User: The target is an SCP2 domain-containing protein from Actinomycetota, possibly just one domain of it: MSPGSGSESVAEPSGITALIDGLVRQNLRRDPTRRLLRADVVTIEAVDADVSVSILPSDGGIAVVDGRDPGARVVVSASSTKLLELAGAPLRFGLPDVFSRAGRAVIGDLLARRIRVRGLVRHLGTVRRLTVLLSAR

The starting design is a 76-residue minibinder: SREERERALEAADREVREIARIGDLIQRDLEAARDRENSSDEGRDHYERTRRAADLFSRLAGERLLEILEEVERLL

Where do they meet?

Reply: Two binder helices lie across a largely helical site. The target offers hydrophobic Ile16, Leu19, Leu23 and Leu84, along with polar and charged residues such as Arg25, Gln26, Asp48, Thr81, Glu85 and Arg101. All structures and binding effects here are computed, not measured. Each variant is built on the incumbent, the best design so far, and compared with it.

User: How does Arg49Lys, in the binder's second helix, compare with the starting design?

Reply: It is predicted to bind far more weakly. Arg49 forms a salt bridge with target Glu85 and rests against target Ala102 and Ala105, though it lies near the like-charged target Lys82. With lysine, no reliable binding arrangement emerges, so positive charge alone apparently cannot reproduce arginine's fit.

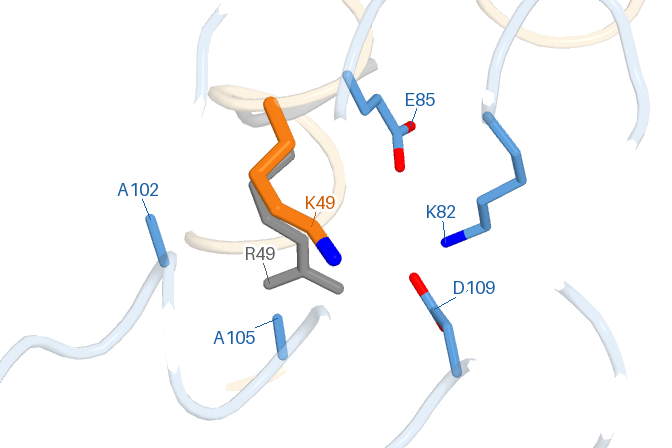
Arg49Lys near target Lys82, Glu85, Ala102 and Ala105, with the old side chain gray, the new one orange and target residues blue. Only one of the repeated predictions is pictured each time, with dashes for its possible hydrogen bonds; the discussion ignores those that don't recur across predictions.

User: Good or bad for binding: Leu25Trp + Ile26Gln + Asp29Thr + Ala53Val?

Reply: Very bad, by prediction. In the incumbent, Leu25 lies against target Asp48 and Ala49, Asp29 hydrogen-bonds to target Thr81, and Ile26 and Ala53 both meet target Leu84. The variant cannot be placed with confidence. Added bulk or polarity could be responsible, but no single substitution can be blamed.

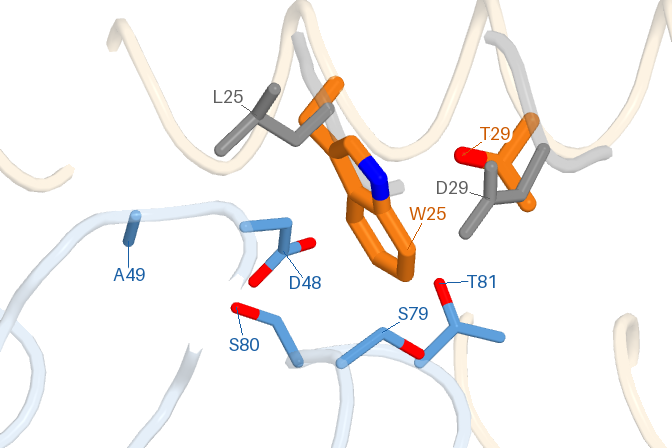
Leu25Trp and Asp29Thr, overlaid on the incumbent's pose, near target Asp48, Ala49 and Thr81.

User: Which way does Ile26Met + Ala53Ser shift affinity?

Reply: Downward; the expected drop is large, and the docking becomes uncertain. The substitutions approach target Leu84 from different helices. Methionine is more flexible than isoleucine, and serine brings a hydroxyl to a greasy contact, so either might unsettle the packing.

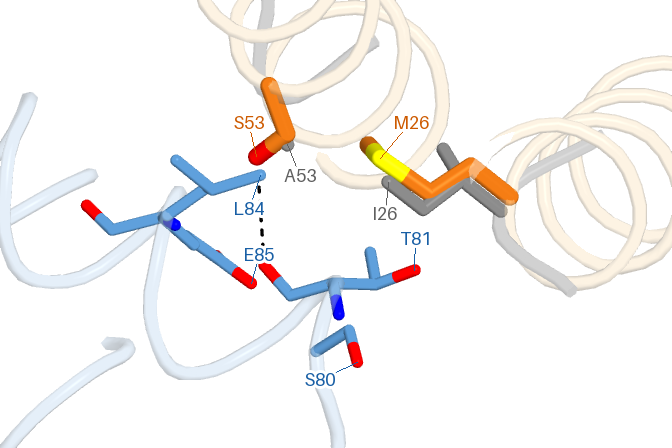
Ile26Met and Ala53Ser around target Thr81, Leu84 and Glu85.

User: How does Leu25Lys, in the first helix, bind compared with the incumbent?

Reply: Far more weakly, the model predicts. Lysine might seem a natural partner for target Asp48, yet no convincing complex forms. Leucine's compact, nonpolar fit against target Asp48 and Ala49 appears to matter more than a possible charge pair.

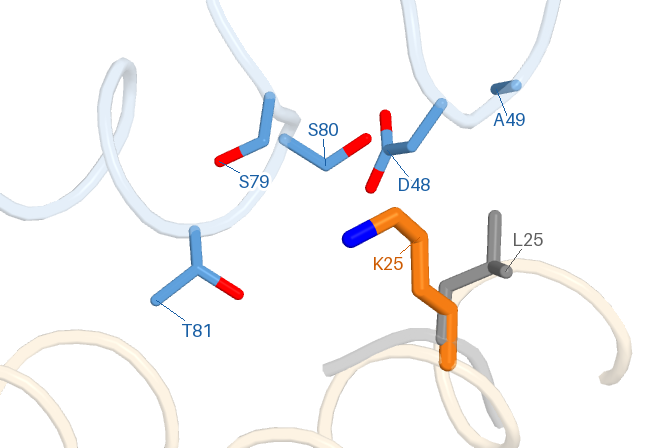
Leu25Lys, overlaid on the incumbent's pose, beside target Asp48 and Ala49.

User: Is Asp29Leu good or bad?

Reply: Predicted to be very bad. Leucine removes a negative charge close to target Asp48, but it cannot make aspartate's side-chain hydrogen bond to target Thr81. The variant has no dependable pose, suggesting that the bond outweighs the repulsion.

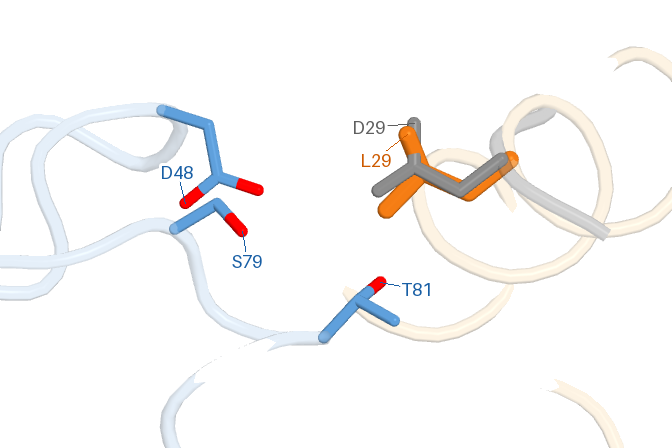
Asp29Leu near target Asp48, Ser79 and Thr81.

User: Predict the direction for Ile22His + Leu25Tyr + Asp45Asn + Ala61Tyr.

Reply: Affinity likely falls steeply. Ile22 normally sits against target Ile16, Leu25 covers target Asp48 and Ala49, Asp45 pairs with target Arg101, and Ala61 just grazes target Leu19. The variant adds rings at three positions and neutralizes the fourth. Its placement is unresolved, and the effects cannot be separated.

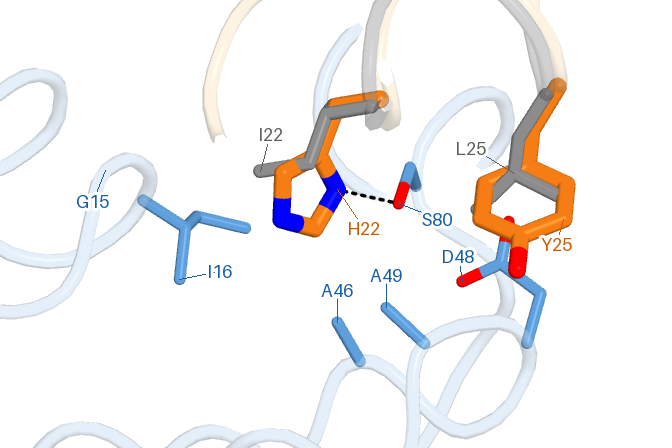
Ile22His and Leu25Tyr near target Gly15, Ile16, Asp48 and Ala49.

User: Describe how the Leu60Phe variant binds.

Reply: It is predicted to bind more weakly than the incumbent. Phenylalanine keeps leucine's contact with target Leu23, but binder Arg59 loses its hydrogen bond to target Gln26, and binder Glu67 its salt bridge to target Arg25. The larger ring may nudge the second helix away from those partners.

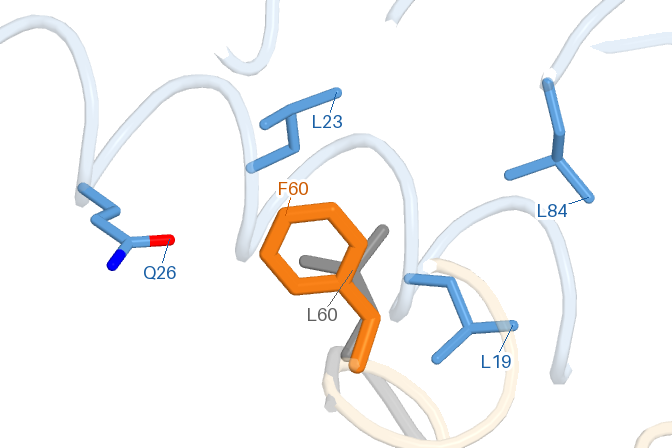
Leu60Phe among target Leu19, Leu23, Gln26 and Leu84.

User: Good or bad: Glu10Ala + Arg49Asp?

Reply: Very bad in the prediction, with no trustworthy pose. Glu10 has no lasting contact with the target, while aspartate at 49 replaces the salt bridge to target Glu85 with a like charge. That is a plausible cause, though this pair does not isolate it.

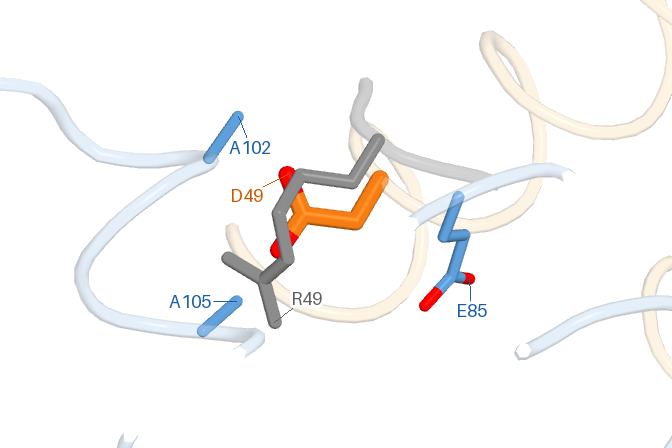
Arg49Asp near target Glu85, Ala102 and Ala105.

User: Where does Arg14Ala + Arg21Trp + Ala53Glu + Glu67Arg take affinity?

Reply: Sharply downward, as modelled, and no clear binding mode remains. Arg14 only brushes the target, but Arg21 hydrogen-bonds to the backbone of target Ala49. Glutamate at 53 would crowd target Leu84 and Glu85, and arginine at 67 would face target Arg25, formerly a salt-bridge partner. Any of these might contribute.

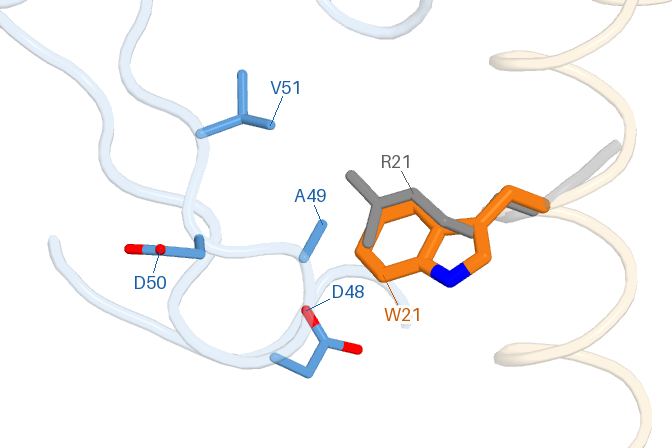
Arg21Trp, overlaid on the incumbent's pose, near target Asp48, Ala49, Asp50 and Val51.

User: How does Asp29Tyr compare with the incumbent?

Reply: Its computed binding is far weaker, without a settled pose. Tyrosine can hydrogen-bond, but its hydroxyl lies much farther out than aspartate's carboxylate. Together with Asp29Leu, this suggests that target Thr81 needs a short polar partner.

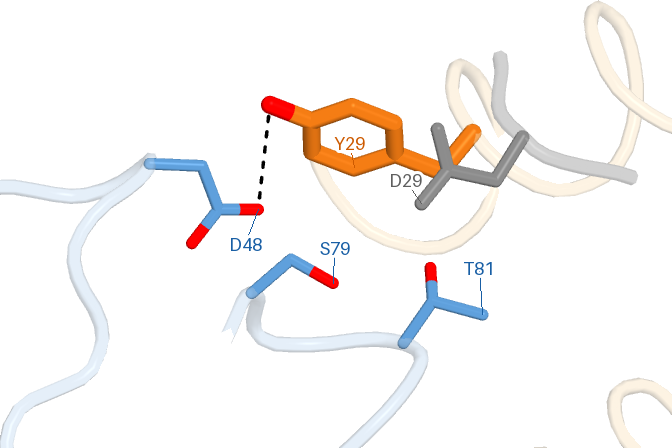
Asp29Tyr near target Asp48, Ser79 and Thr81.

User: Does Leu25Asn help or hurt?

Reply: It is predicted to hurt badly. Asparagine is close to leucine in size, yet the variant finds no credible fit. As with lysine, the likely problem is losing the nonpolar surface that covers target Asp48 and Ala49.

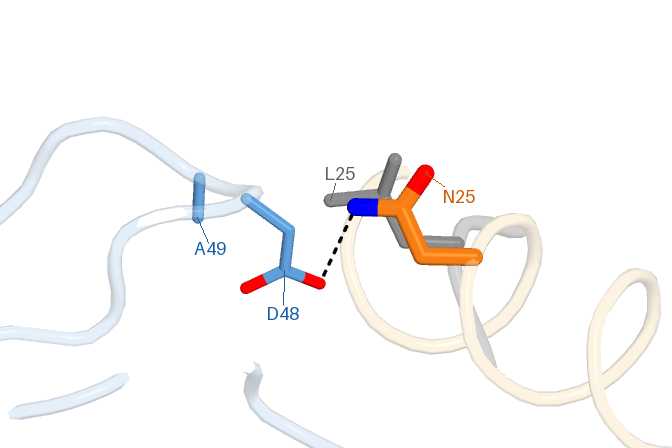
Leu25Asn beside target Asp48 and Ala49.

User: Which way does Glu18Thr, in the first helix, move affinity?

Reply: Upward; affinity likely rises. Glutamate lies against target Gly15, while threonine meets both Gly15 and Ser14 of the target. Binder Arg49 also gains packing against target Glu85. A shorter, uncharged side chain probably nestles better against these small residues. This variant becomes the incumbent.

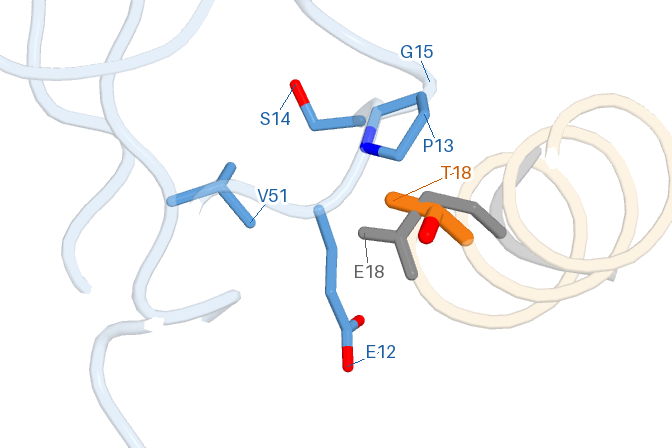
Glu18Thr near target Glu12, Pro13, Ser14 and Gly15.

User: How does Arg49Asp alone bind, compared with this incumbent?

Reply: More weakly, according to the prediction. Aspartate still touches target Glu85, but the salt bridge and the packing on target Ala102 and Ala105 disappear. Binder Asp45 regains a salt bridge with target Arg101, apparently too little to compensate. Arg49 stays.

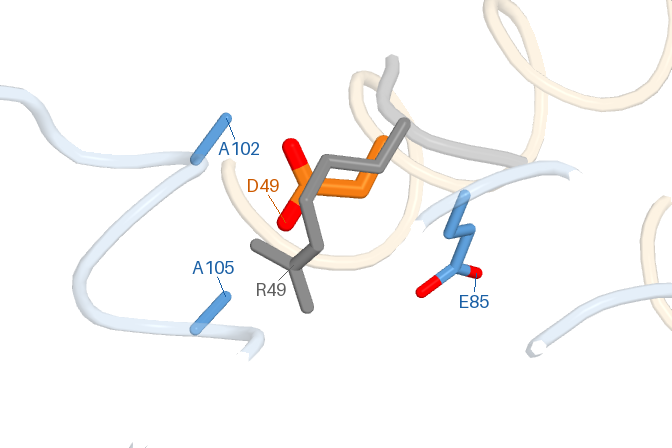
Arg49Asp alongside target Glu85, Ala102 and Ala105.

User: Good or bad: Ile19Lys + Leu25Gln + Asp45Ser + Arg49Thr?

Reply: Very bad, as computed. Ile19, against target Gly15, and Leu25, against target Asp48 and Ala49, both turn polar. Shorter side chains replace Asp45 at target Arg101 and Arg49 at target Glu85. The docking is left in doubt. The result echoes the other polar substitutions at 25, without singling that position out.

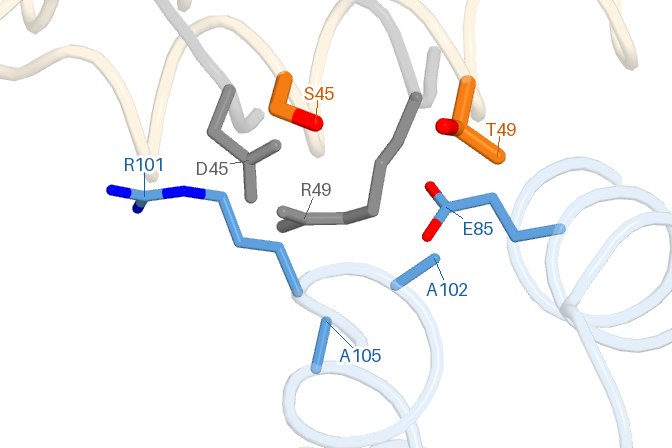
Arg49Thr and Asp45Ser, overlaid on the incumbent's pose, near target Glu85, Arg101, Ala102 and Ala105.

User: Predict the effect of Ala53Trp on affinity.

Reply: A large drop is expected. Alanine's methyl group tucks against target Leu84 and Glu85, and with tryptophan the binder has no well-defined seat. There is probably too little room, which fits the poor showing of the earlier variants that enlarge this residue.

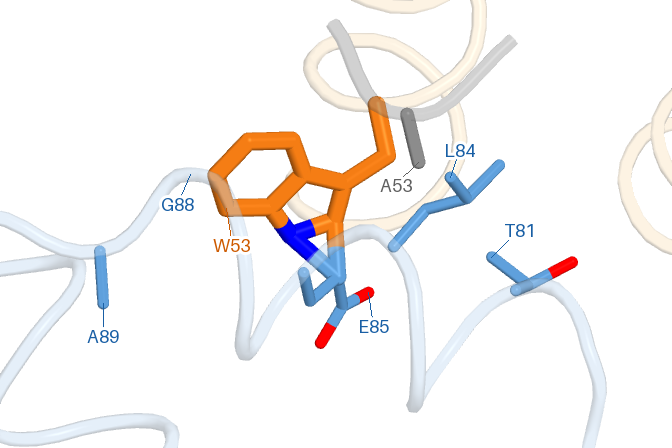
Ala53Trp near target Thr81, Leu84, Glu85 and Gly88.

User: Describe the binding of Ala11Arg + Thr18Ser + Ile26Val + Ser39Glu.

Reply: It is predicted to be tighter than the incumbent's. Ser18 stays against target Ser14 and trades packing on target Gly15 for a hydrogen bond to its backbone. Val26 only skims target Leu84, where isoleucine packs, and binder Ile22 loses its contact with target Ile16. Position 11 and loop position 39 make no persistent target contact, before or after. The new bond may explain the gain, but it is not isolated. All four substitutions carry forward.

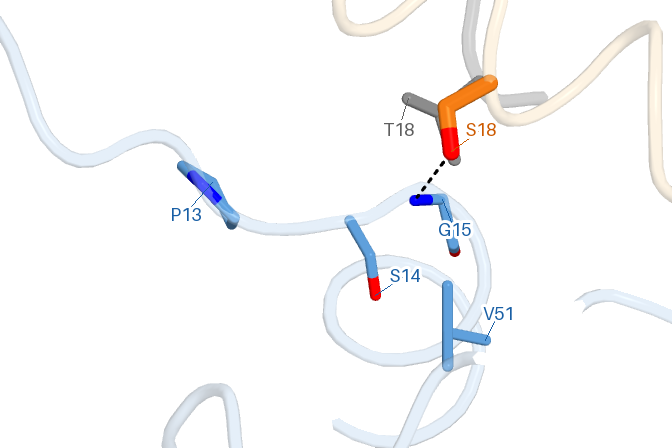
Thr18Ser near target Pro13, Ser14, Gly15 and Val51.

User: Is Asp41Pro good or bad?

Reply: Neither; predicted binding is about the same. Neither residue makes a stable contact with the target. Proline often disrupts helices, but is presumably tolerated this early in the second one. The incumbent keeps Asp41.

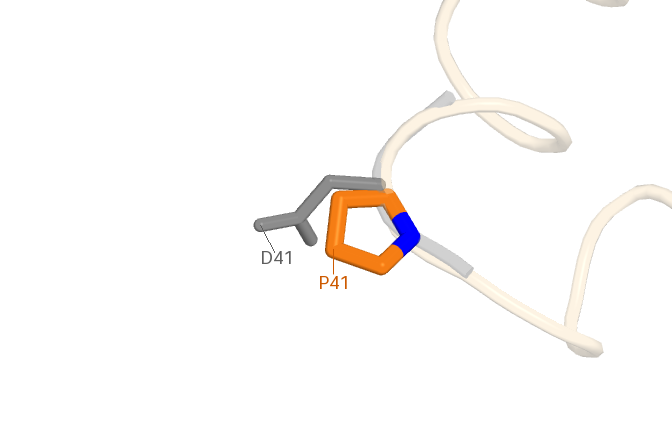
Asp41Pro, with no target residue close enough to be drawn.

User: In which direction does Glu15Tyr + Arg49Lys + Leu56Pro + Leu60Phe shift affinity?

Reply: Far downward, the model suggests, with no reliable complex. Glu15 normally touches target Ala18, and Leu56 lies against target Leu84 and Ala136. A mid-helix proline could both remove that packing and distort the helix. Arg49Lys and Leu60Phe are also each unfavorable alone in the starting design, so there are several candidate causes.

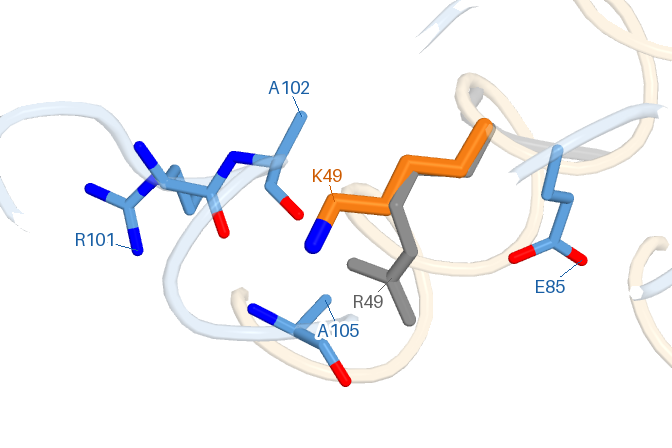
Arg49Lys, overlaid on the incumbent's pose, near target Glu85, Arg101, Ala102 and Ala105.

User: How does Arg49Asp + Leu66Gly bind compared with the incumbent?

Reply: More tightly, by prediction. Asp49 gives up arginine's contacts and sits near the like-charged target Glu85, but now forms a salt bridge with target Arg101. Binder Ile22 recovers its contact with target Ile16, while binder Arg52 comes close to target Arg101, another like charge. Position 66 has no regular target contact as leucine or glycine.

Since Arg49Asp fares worse in both earlier settings, its value seems to depend on the rest of the binder, perhaps on whether it can reach target Arg101. The contacts do not reveal what Gly66 contributes. The pair is kept.

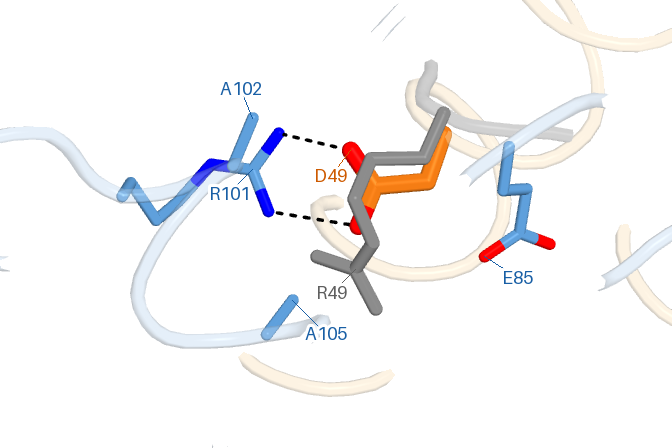
Arg49Asp near target Glu85, Arg101, Ala102 and Ala105.

User: Which design is best overall?

Reply: That last variant, which is predicted to bind far better than the start and has a confidently modelled interface. It carries Ala11Arg + Glu18Ser + Ile26Val + Ser39Glu + Arg49Asp + Leu66Gly.

Its sequence is: SREERERALERADREVRSIARIGDLVQRDLEAARDRENESDEGRDHYEDTRRAADLFSRLAGERLGEILEEVERLL

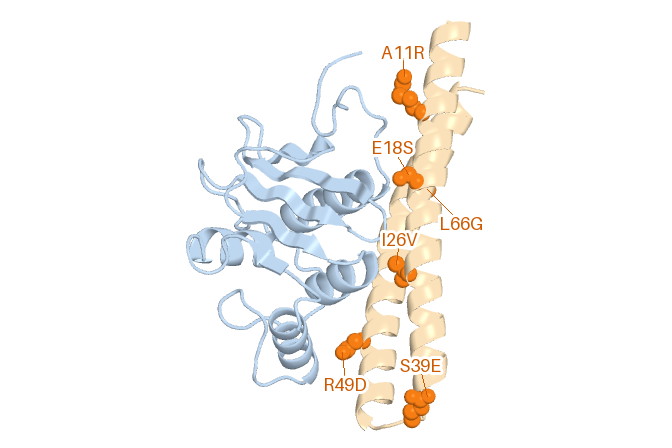
The whole final complex, with the target pale blue, the binder pale orange and side chains that differ from the start shown as orange spheres.

User: What does this target want from a binder?

Reply: The predictions favor a close-fitting nonpolar center. Binder Ile22, Leu56, Phe57 and Leu60 together cover target Ile16, Leu19, Leu23 and Leu84, although Phe57 is never varied and Ile22 and Leu56 change only in combinations. Leucine suits position 25, against target Asp48 and Ala49, and tiny alanine suits 53, against target Leu84 and Glu85.

Around that center, they favor a small hydroxyl-bearing residue at 18, beside target Ser14 and Gly15, and aspartate at 29 for target Thr81. The best design also links Arg21 to the backbone of target Ala49, Arg59 and Glu63 to target Gln26, and Arg14, Asp45, Glu63 and Glu67 to target Glu12, Arg101, Arg29 and Arg25, respectively. Position 49 depends on context: arginine pairs with target Glu85, while aspartate is favored only in the design where it reaches target Arg101.

The predictions argue against polar residues at 25, leucine or tyrosine at 29, lysine at 49, and extra bulk at 53 or 60.